# Reshaping a helical minibinder against a bacterial M15B peptidase domain

The target, from a bacterial peptidase M15B domain-containing protein: MAAVVNKRRPNVPIDQVPPDLVGVGSQLMRREAAAAMSRFINAGAAAGVPITTVSGYRSYSTQYNLYYSYVASYGQAYADTISARPGFSEHQTGLAMDIGNPSGACGLQTCFANTSAGAYAAANAWRYGFIVRYTNGYTAITGYSYEPWHLRYVGLTIAADMHNRGFHTLEQYFGMPAAPGY

The starting binder, 67 residues long: QVEGFKALFNSMNSDQRIDYAIKILKTIAKLKKKKKKSKSSKLRKKLQKRIDYLEEVFDRFRIGYMK

Modelled complex:
Amino acid sequence: MAAVVNKRRPNVPIDQVPPDLVGVGSQLMRREAAAAMSRFINAGAAAGVPITTVSGYRSYSTQYNLYYSYVASYGQAYADTISARPGFSEHQTGLAMDIGNPSGACGLQTCFANTSAGAYAAANAWRYGFIVRYTNGYTAITGYSYEPWHLRYVGLTIAADMHNRGFHTLEQYFGMPAAPGY
Amino acid sequence: QVEGFKALFNSMNSDQRIDYAIKILKTIAKLKKKKKKSKSSKLRKKLQKRIDYLEEVFDRFRIGYMK
Repeated sequence: MAAVVNKRRPNVPIDQVPPDLVGVGSQLMRREAAAAMSRFINAGAAAGVPITTVSGYRSYSTQYNLYYSYVASYGQAYADTISARPGFSEHQTGLAMDIGNPSGACGLQTCFANTSAGAYAAANAWRYGFIVRYTNGYTAITGYSYEPWHLRYVGLTIAADMHNRGFHTLEQYFGMPAAPGY
Repeated sequence: QVEGFKALFNSMNSDQRIDYAIKILKTIAKLKKKKKKSKSSKLRKKLQKRIDYLEEVFDRFRIGYMK
């Protein structure tokens, strides 16, 4: 669960499909990550904070079609600011989940951080083996703007260690080069 | 209407949103190609109005901002 995918580190093979995708809500994740996501959502519900699944696994083919639709409409320079190139999306690992709330308020927007679901995730996701992958202020390292909705499963040991030692990026945690662009 | 698309979009699940985003982007690309090839000022204006509408819908409701 320690795979690092970023703008300079694609999925390998580039069109890989995780062998153990299972359902969580209407989305797919790798089996271990899906079980952890279910526990996280259940804990939120028990705390009075409903959390929904918005986007999990996305195939190479779907990412290819999405990315090149952006290129066709707006050119590659623009597409690279808002969409991962095919093979470079963390969603293809089956370890990523974009979360939301039942109302859809602030879905896929930075104001999600101020919703009860976003605040709960920021405070508690690490207890379930998740990190907020693209934290505020770290675009020069991760290559992406702040995404309070994008949770990445790394497992309990890594998530807790990152939380307790104050690491904000996987690149810094593993001593890997920054990936600000392709 | 933008408000009508807002209600429809909010009712969609993630797969539906991605499919819809791809359809909008492909339509924008087609309209931009038609506009580039058109010599008629009237047709170019009509095509631009459709592009502007689709771009407003796309941007305002965060269609396709999933990385």

The site combines a helical stretch of the target, from T62 to Y74, with neighbouring strands and loops. The binder's second helix lays I18, I22, L25 and A29 along this stretch. Its third helix sets E55 against target Y74 and F58 against target Y70, and its terminal K67 forms a salt bridge with target E147.

Every structure and binding outcome described here is computed, not measured. Each design applies one or more swaps to the current lead, initially the starting binder.

## R17Q, K26R and R60K

The variant carrying R17Q, K26R and R60K is predicted to bind more tightly than the starting binder. Positions 17 and 60 make no lasting target contact before or after. On the second helix, K26 grazes target S69, while the longer arginine also brushes N65 and S73. These faint contacts cannot single out a responsible swap. All three carry forward into the current lead.

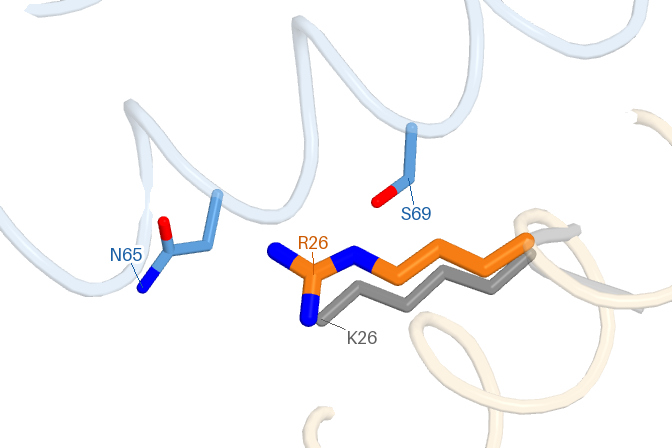
K26R beside target N65 and S69, with the old side chain gray, the new one orange and target residues blue. Dashes in these pictures mark polar contacts in a single prediction; only those that persist from model to model count as bonds in the text.

## L25I, F58W and G64V

Note on L25I, F58W and G64V: predicted binding drops sharply, and the complex cannot be modelled reliably. In the lead, L25 rests against target S69, Y70 and Y74, F58 meets Y70, and G64 skims Y70 and I82. Added branching and bulk may crowd the surface around Y70, though the swaps cannot be judged separately.

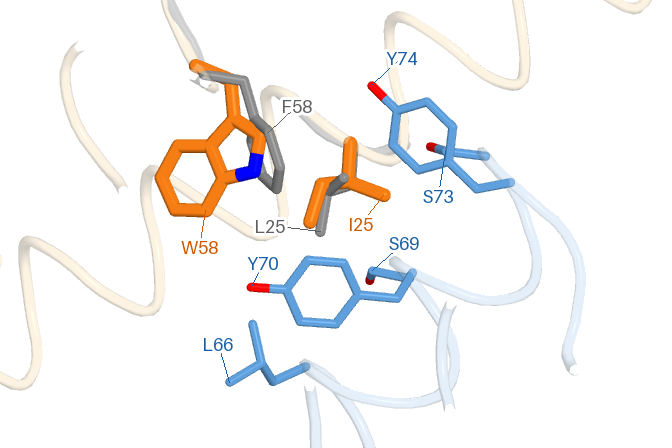
L25I and F58W, laid onto the earlier design's pose, with target L66, S69, Y70, S73 and Y74.

## E55S

With E55S, predicted binding weakens. The third-helix glutamate both lies against target Y74 and hydrogen-bonds to it, whereas the shorter serine only grazes it in this model. Losing that bond is a plausible cost, and the lead keeps E55.

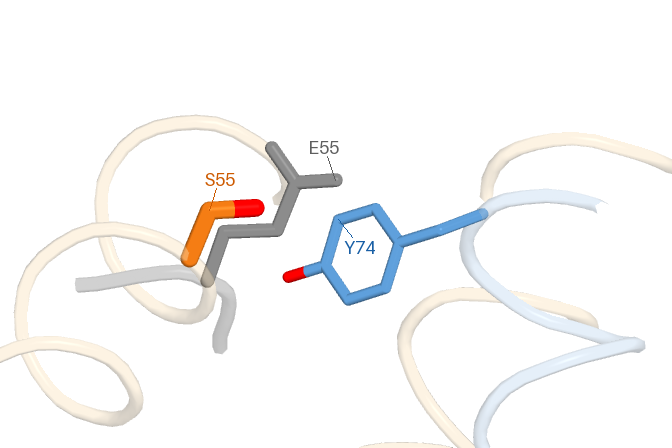
E55S beside target Y74.

## I22F

The I22F variant is predicted to bind far less tightly than the current lead, with no trustworthy placement on the target. I22, on the second helix, fits against target N65 and L66. A rigid aromatic ring is probably too large for the space between these helices.

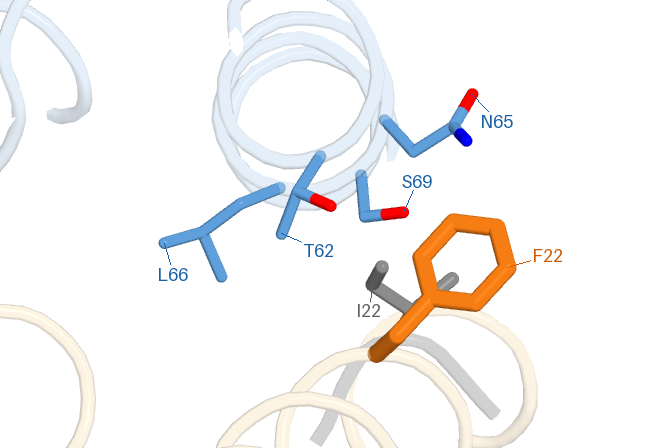
I22F with target T62, N65, L66 and S69.

## F61Y

Note on F61Y: predicted binding goes up. Neither ring at this third-helix position holds a contact with the target, so any benefit of the added hydroxyl is probably indirect. Elsewhere, binder S14 gains a hydrogen bond to target S55. This design becomes the current lead.

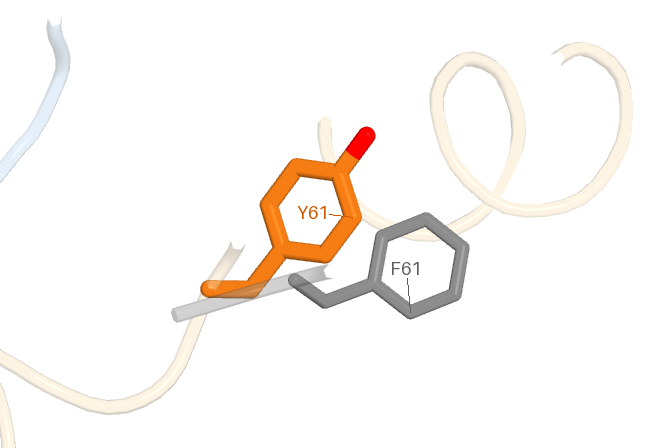
F61Y, with no target residue close enough to draw.

## R26F, K32H and E55L

With R26F, K32H and E55L, predicted binding weakens greatly, and the binder's position becomes uncertain. In the lead, R26 hydrogen-bonds to target S69, K32 to the backbone of S73, and E55 to Y74. Phenylalanine and leucine side chains cannot make such bonds, and histidine has less reach than lysine. Their combined loss may explain the result.

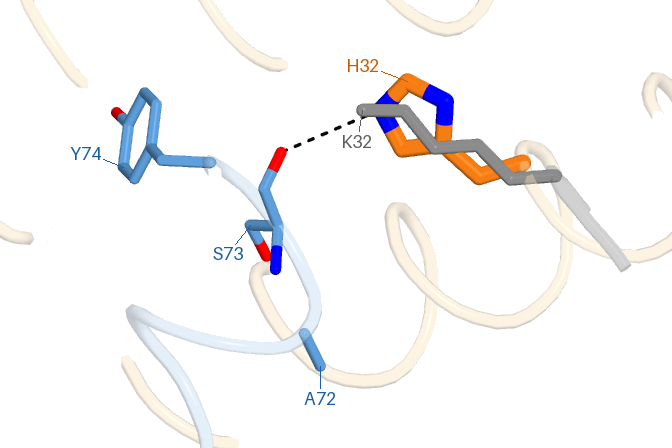
K32H with target A72, S73 and Y74.

## E55S alongside Y61

The E55S variant of the Y61 lead is predicted to bind less tightly than that lead. Serine again gives up the hydrogen bond to target Y74 and scarcely reaches the residue. A new bond from binder K67 to the backbone of target I82 apparently does not compensate.

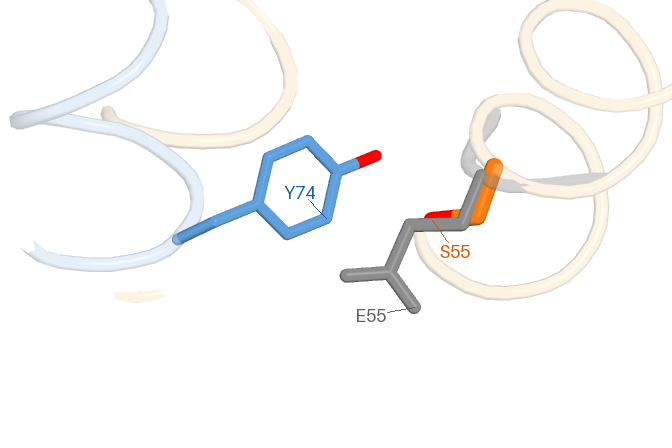
E55S next to target Y74.

## Y61V

Note on Y61V: predicted binding goes down. Valine, like tyrosine, has no lasting target contact, and binder S14 loses its bond to target S55. Valine is smaller and less suited to helices, so it may support the binder's fold less well. Y61 stays.

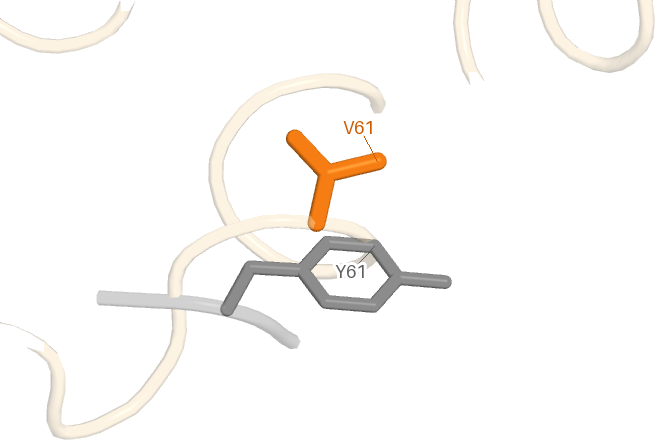
Y61V, with no target residue near enough to show.

## R62L

With R62L, predicted binding improves greatly. In the lead, this third-helix arginine holds no stable target contact, and neither does its replacement. The changes appear elsewhere: the backbones of binder A29 and M66 gain hydrogen bonds to target S73 and Q63, respectively. Meanwhile, binder I18 leaves target R58 and T62, and S14 loses its bond to target S55.

Replacing a flexible, charged side chain with a helix-friendly hydrophobic one may let the binder settle differently, although the contacts do not establish the cause. This design becomes the current lead.

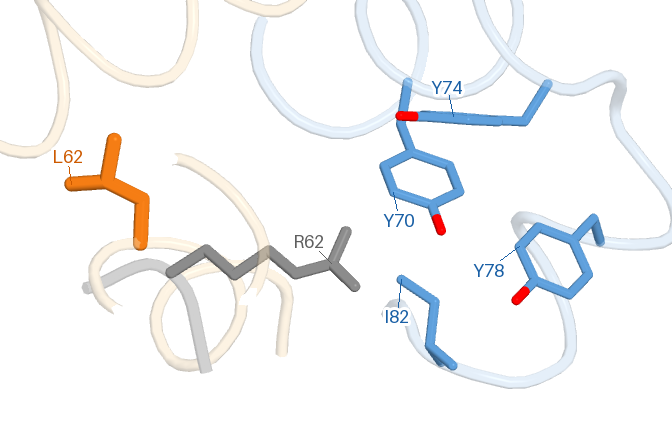
R62L with target Y70, Y74, Y78 and I82.

## M66Y

The M66Y variant is predicted to bind far less tightly than the current lead. At the end of the third helix, M66 nestles among target L66, Y70, I82 and S83, while its backbone hydrogen-bonds to Q63, S83 and A84. Tyrosine keeps most of the packing but loses the Q63 and A84 bonds, and binder A29 loses its bond to target S73. Flexible methionine probably fits this niche better than a stiff ring.

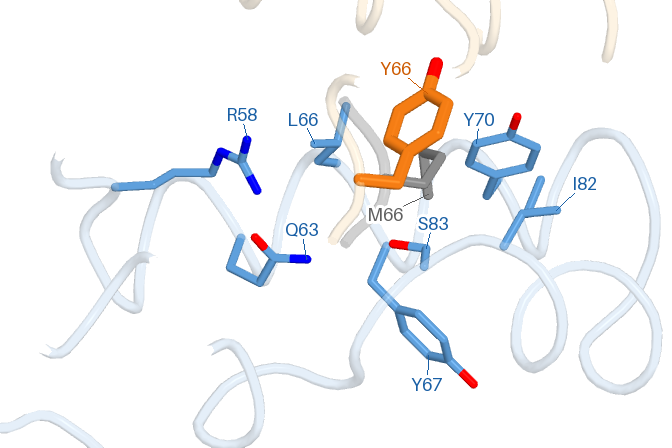
M66Y among target R58, Q63, L66, Y67, Y70, I82 and S83.

## E55S alongside L62

Note on E55S in the L62 lead: predicted binding stays about the same. This time serine does hydrogen-bond to target Y74, though glutamate's packing is lost. Comparison with the earlier serine designs suggests that the bond matters more than which side chain supplies it. The lead retains E55.

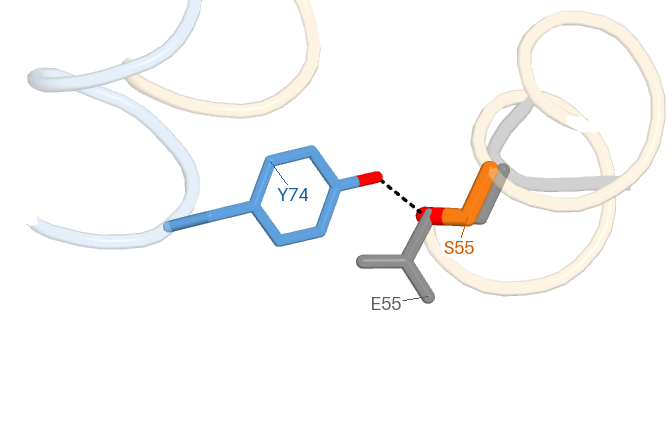
E55S and target Y74.

## F58N

With F58N, predicted binding weakens greatly. Asparagine still contacts target Y70 and even adds a hydrogen bond to it, but binder A29 loses its bond to target S73. A small amide probably cannot replace the broad hydrophobic face that phenylalanine offers a tyrosine ring. An extra hydrogen bond need not make a better interface.

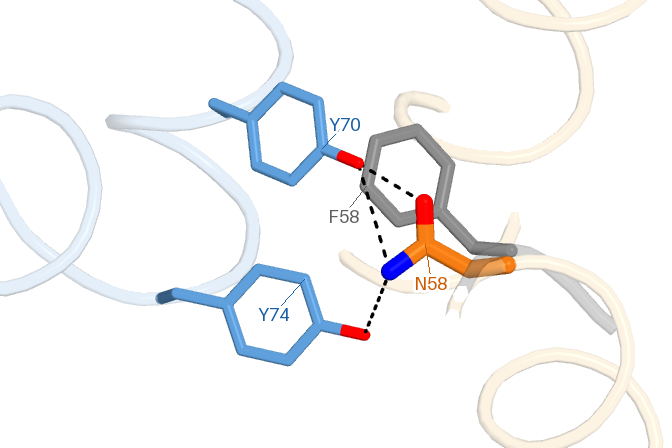
F58N beside target Y70 and Y74.

## K23Y, S41G and E55S

The variant carrying K23Y, S41G and E55S is predicted to bind about as tightly as the current lead. Positions 23 and 41 form no lasting target contacts, and the serine at binder position 55 again preserves the hydrogen bond to target Y74. Binder L25 and I63 gain packing with target Y74 and I82, respectively, without a net benefit. The lead is unchanged.

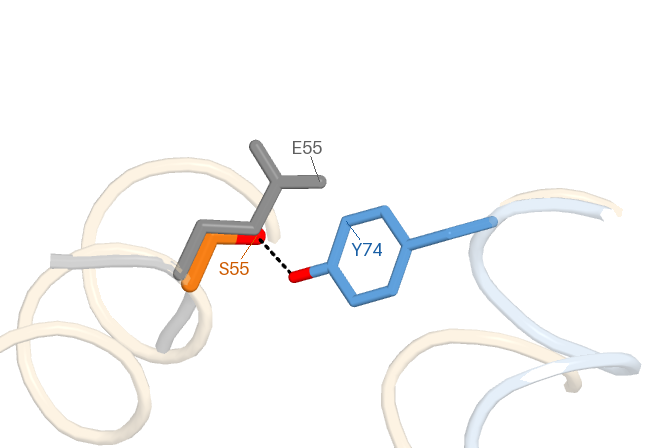
The E55S swap of this design, beside target Y74.

## K23Y

Note on K23Y alone: predicted binding stays put. Neither lysine nor tyrosine engages the target from this second-helix position, which probably explains its tolerance. The swap is not kept.

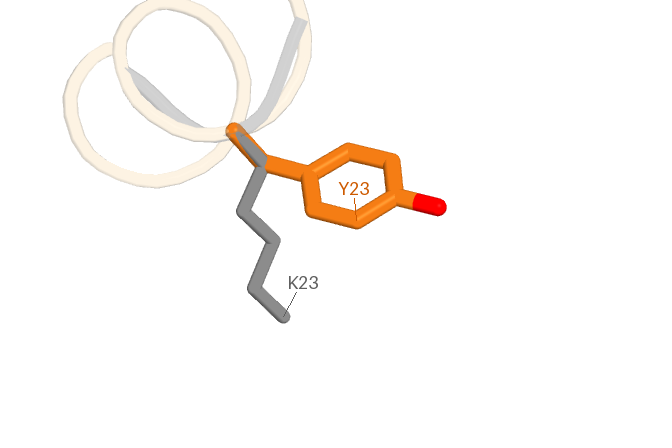
K23Y, with no target residue in drawing range.

## K60I

With K60I, predicted binding holds steady. The third-helix lysine only brushes target Q109, while isoleucine hydrogen-bonds to it through the backbone. This peripheral bond seems to add little, and K60 remains.

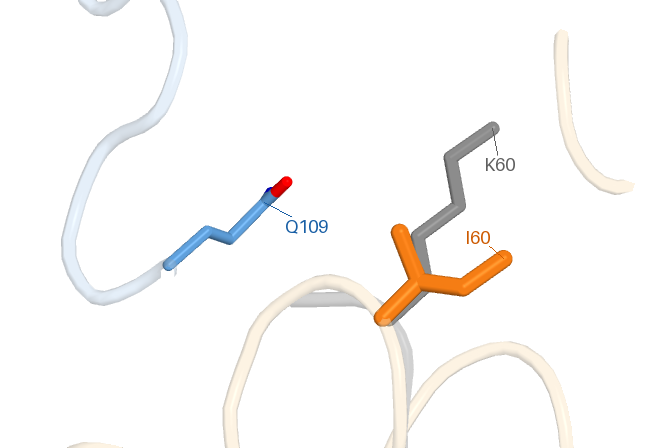
K60I beside target Q109.

## N10A

The N10A variant is predicted to bind about as tightly as the current lead. Position 10 lies in the first helix, and neither residue holds a target contact, so trimming the amide presumably costs the interface nothing. N10 stays.

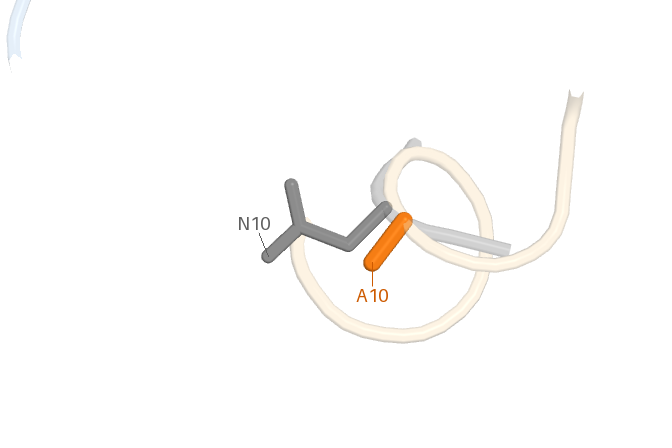
N10A, with no target residue close enough to appear.

## L25F, R26A and I28L

Note on L25F, R26A and I28L: predicted binding falls steeply, and no dependable binding arrangement emerges. In the lead, L25 lies against target S69 and Y70, R26 hydrogen-bonds to S69, and I28 rests on S73. Reshaping this patch while removing arginine's bonding group may spoil the fit, but no single swap can be blamed.

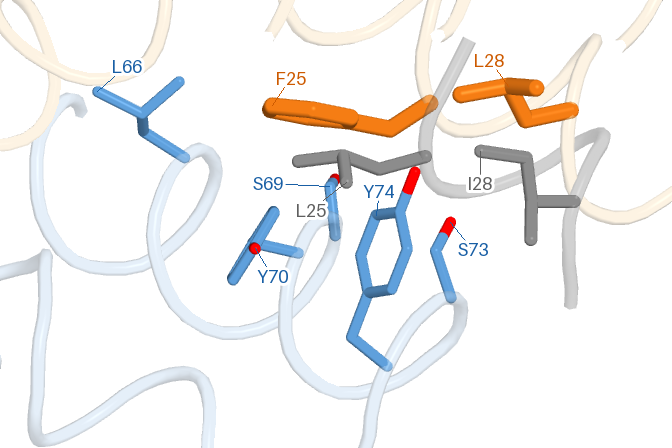
L25F and I28L with target L66, S69, Y70, S73 and Y74.

## I22T, Y65W and M66H

With I22T, Y65W and M66H, predicted binding weakens greatly. Threonine only skims target N65 and L66, where isoleucine sits snugly. Tryptophan keeps binder Y65's packing with target S55 and L108 and adds V54, but loses the backbone bond to R58. Histidine retains methionine's backbone bonds and adds bonds to target I82 and E147, yet leaves L66. Lost hydrophobic cover over target L66 is a plausible cause, though the swaps are not tested separately.

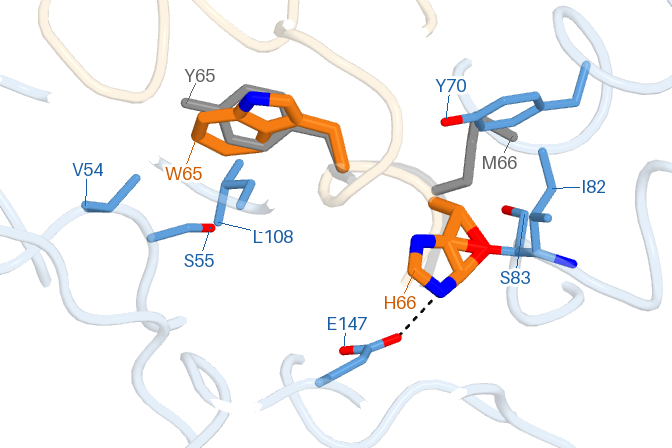
M66H and Y65W with target V54, S55, Y70, I82, S83, L108 and E147.

## The resulting binder

The best design carries R17Q, K26R, R60K, F61Y and R62L. It is predicted to bind far more tightly than the starting binder, and its interface is modelled with confidence.

Its sequence: QVEGFKALFNSMNSDQQIDYAIKILRTIAKLKKKKKKSKSSKLRKKLQKRIDYLEEVFDKYLIGYMK

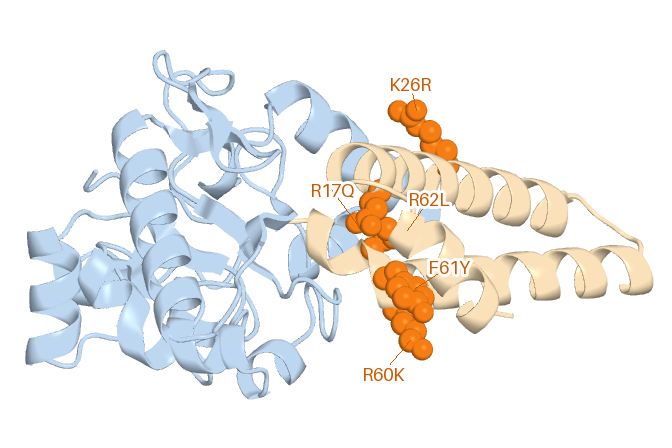
The final complex, with the target pale blue, the binder pale orange and side chains that differ from the start as orange spheres.

## What this target asks of a binder

The predictions favor aliphatic side chains along the target's helix: binder I18 and I22 over target L66, and L25 against S69 and Y70. Binder F58 supplies an aromatic face for target Y70. Around these, R26 and K32 bond to target S69 and S73, and position 55 needs a polar group that reaches target Y74, most consistently glutamate.

At the binder's C-terminal end, the models favor flexible M66 between target L66, Y70 and I82. Binder Y65 covers target S55 and L108, while K67 offers a positive charge to target D98 and E147. Tyrosine at 61 and leucine at 62 improve predicted binding without steady contacts of their own, whereas positions 10, 23 and 60 tolerate the swaps tried.

The predictions argue against phenylalanine at 22, tyrosine at 66, valine at 61 and asparagine at 58, and more generally against trading well-fitted hydrophobic contact for extra hydrogen bonds.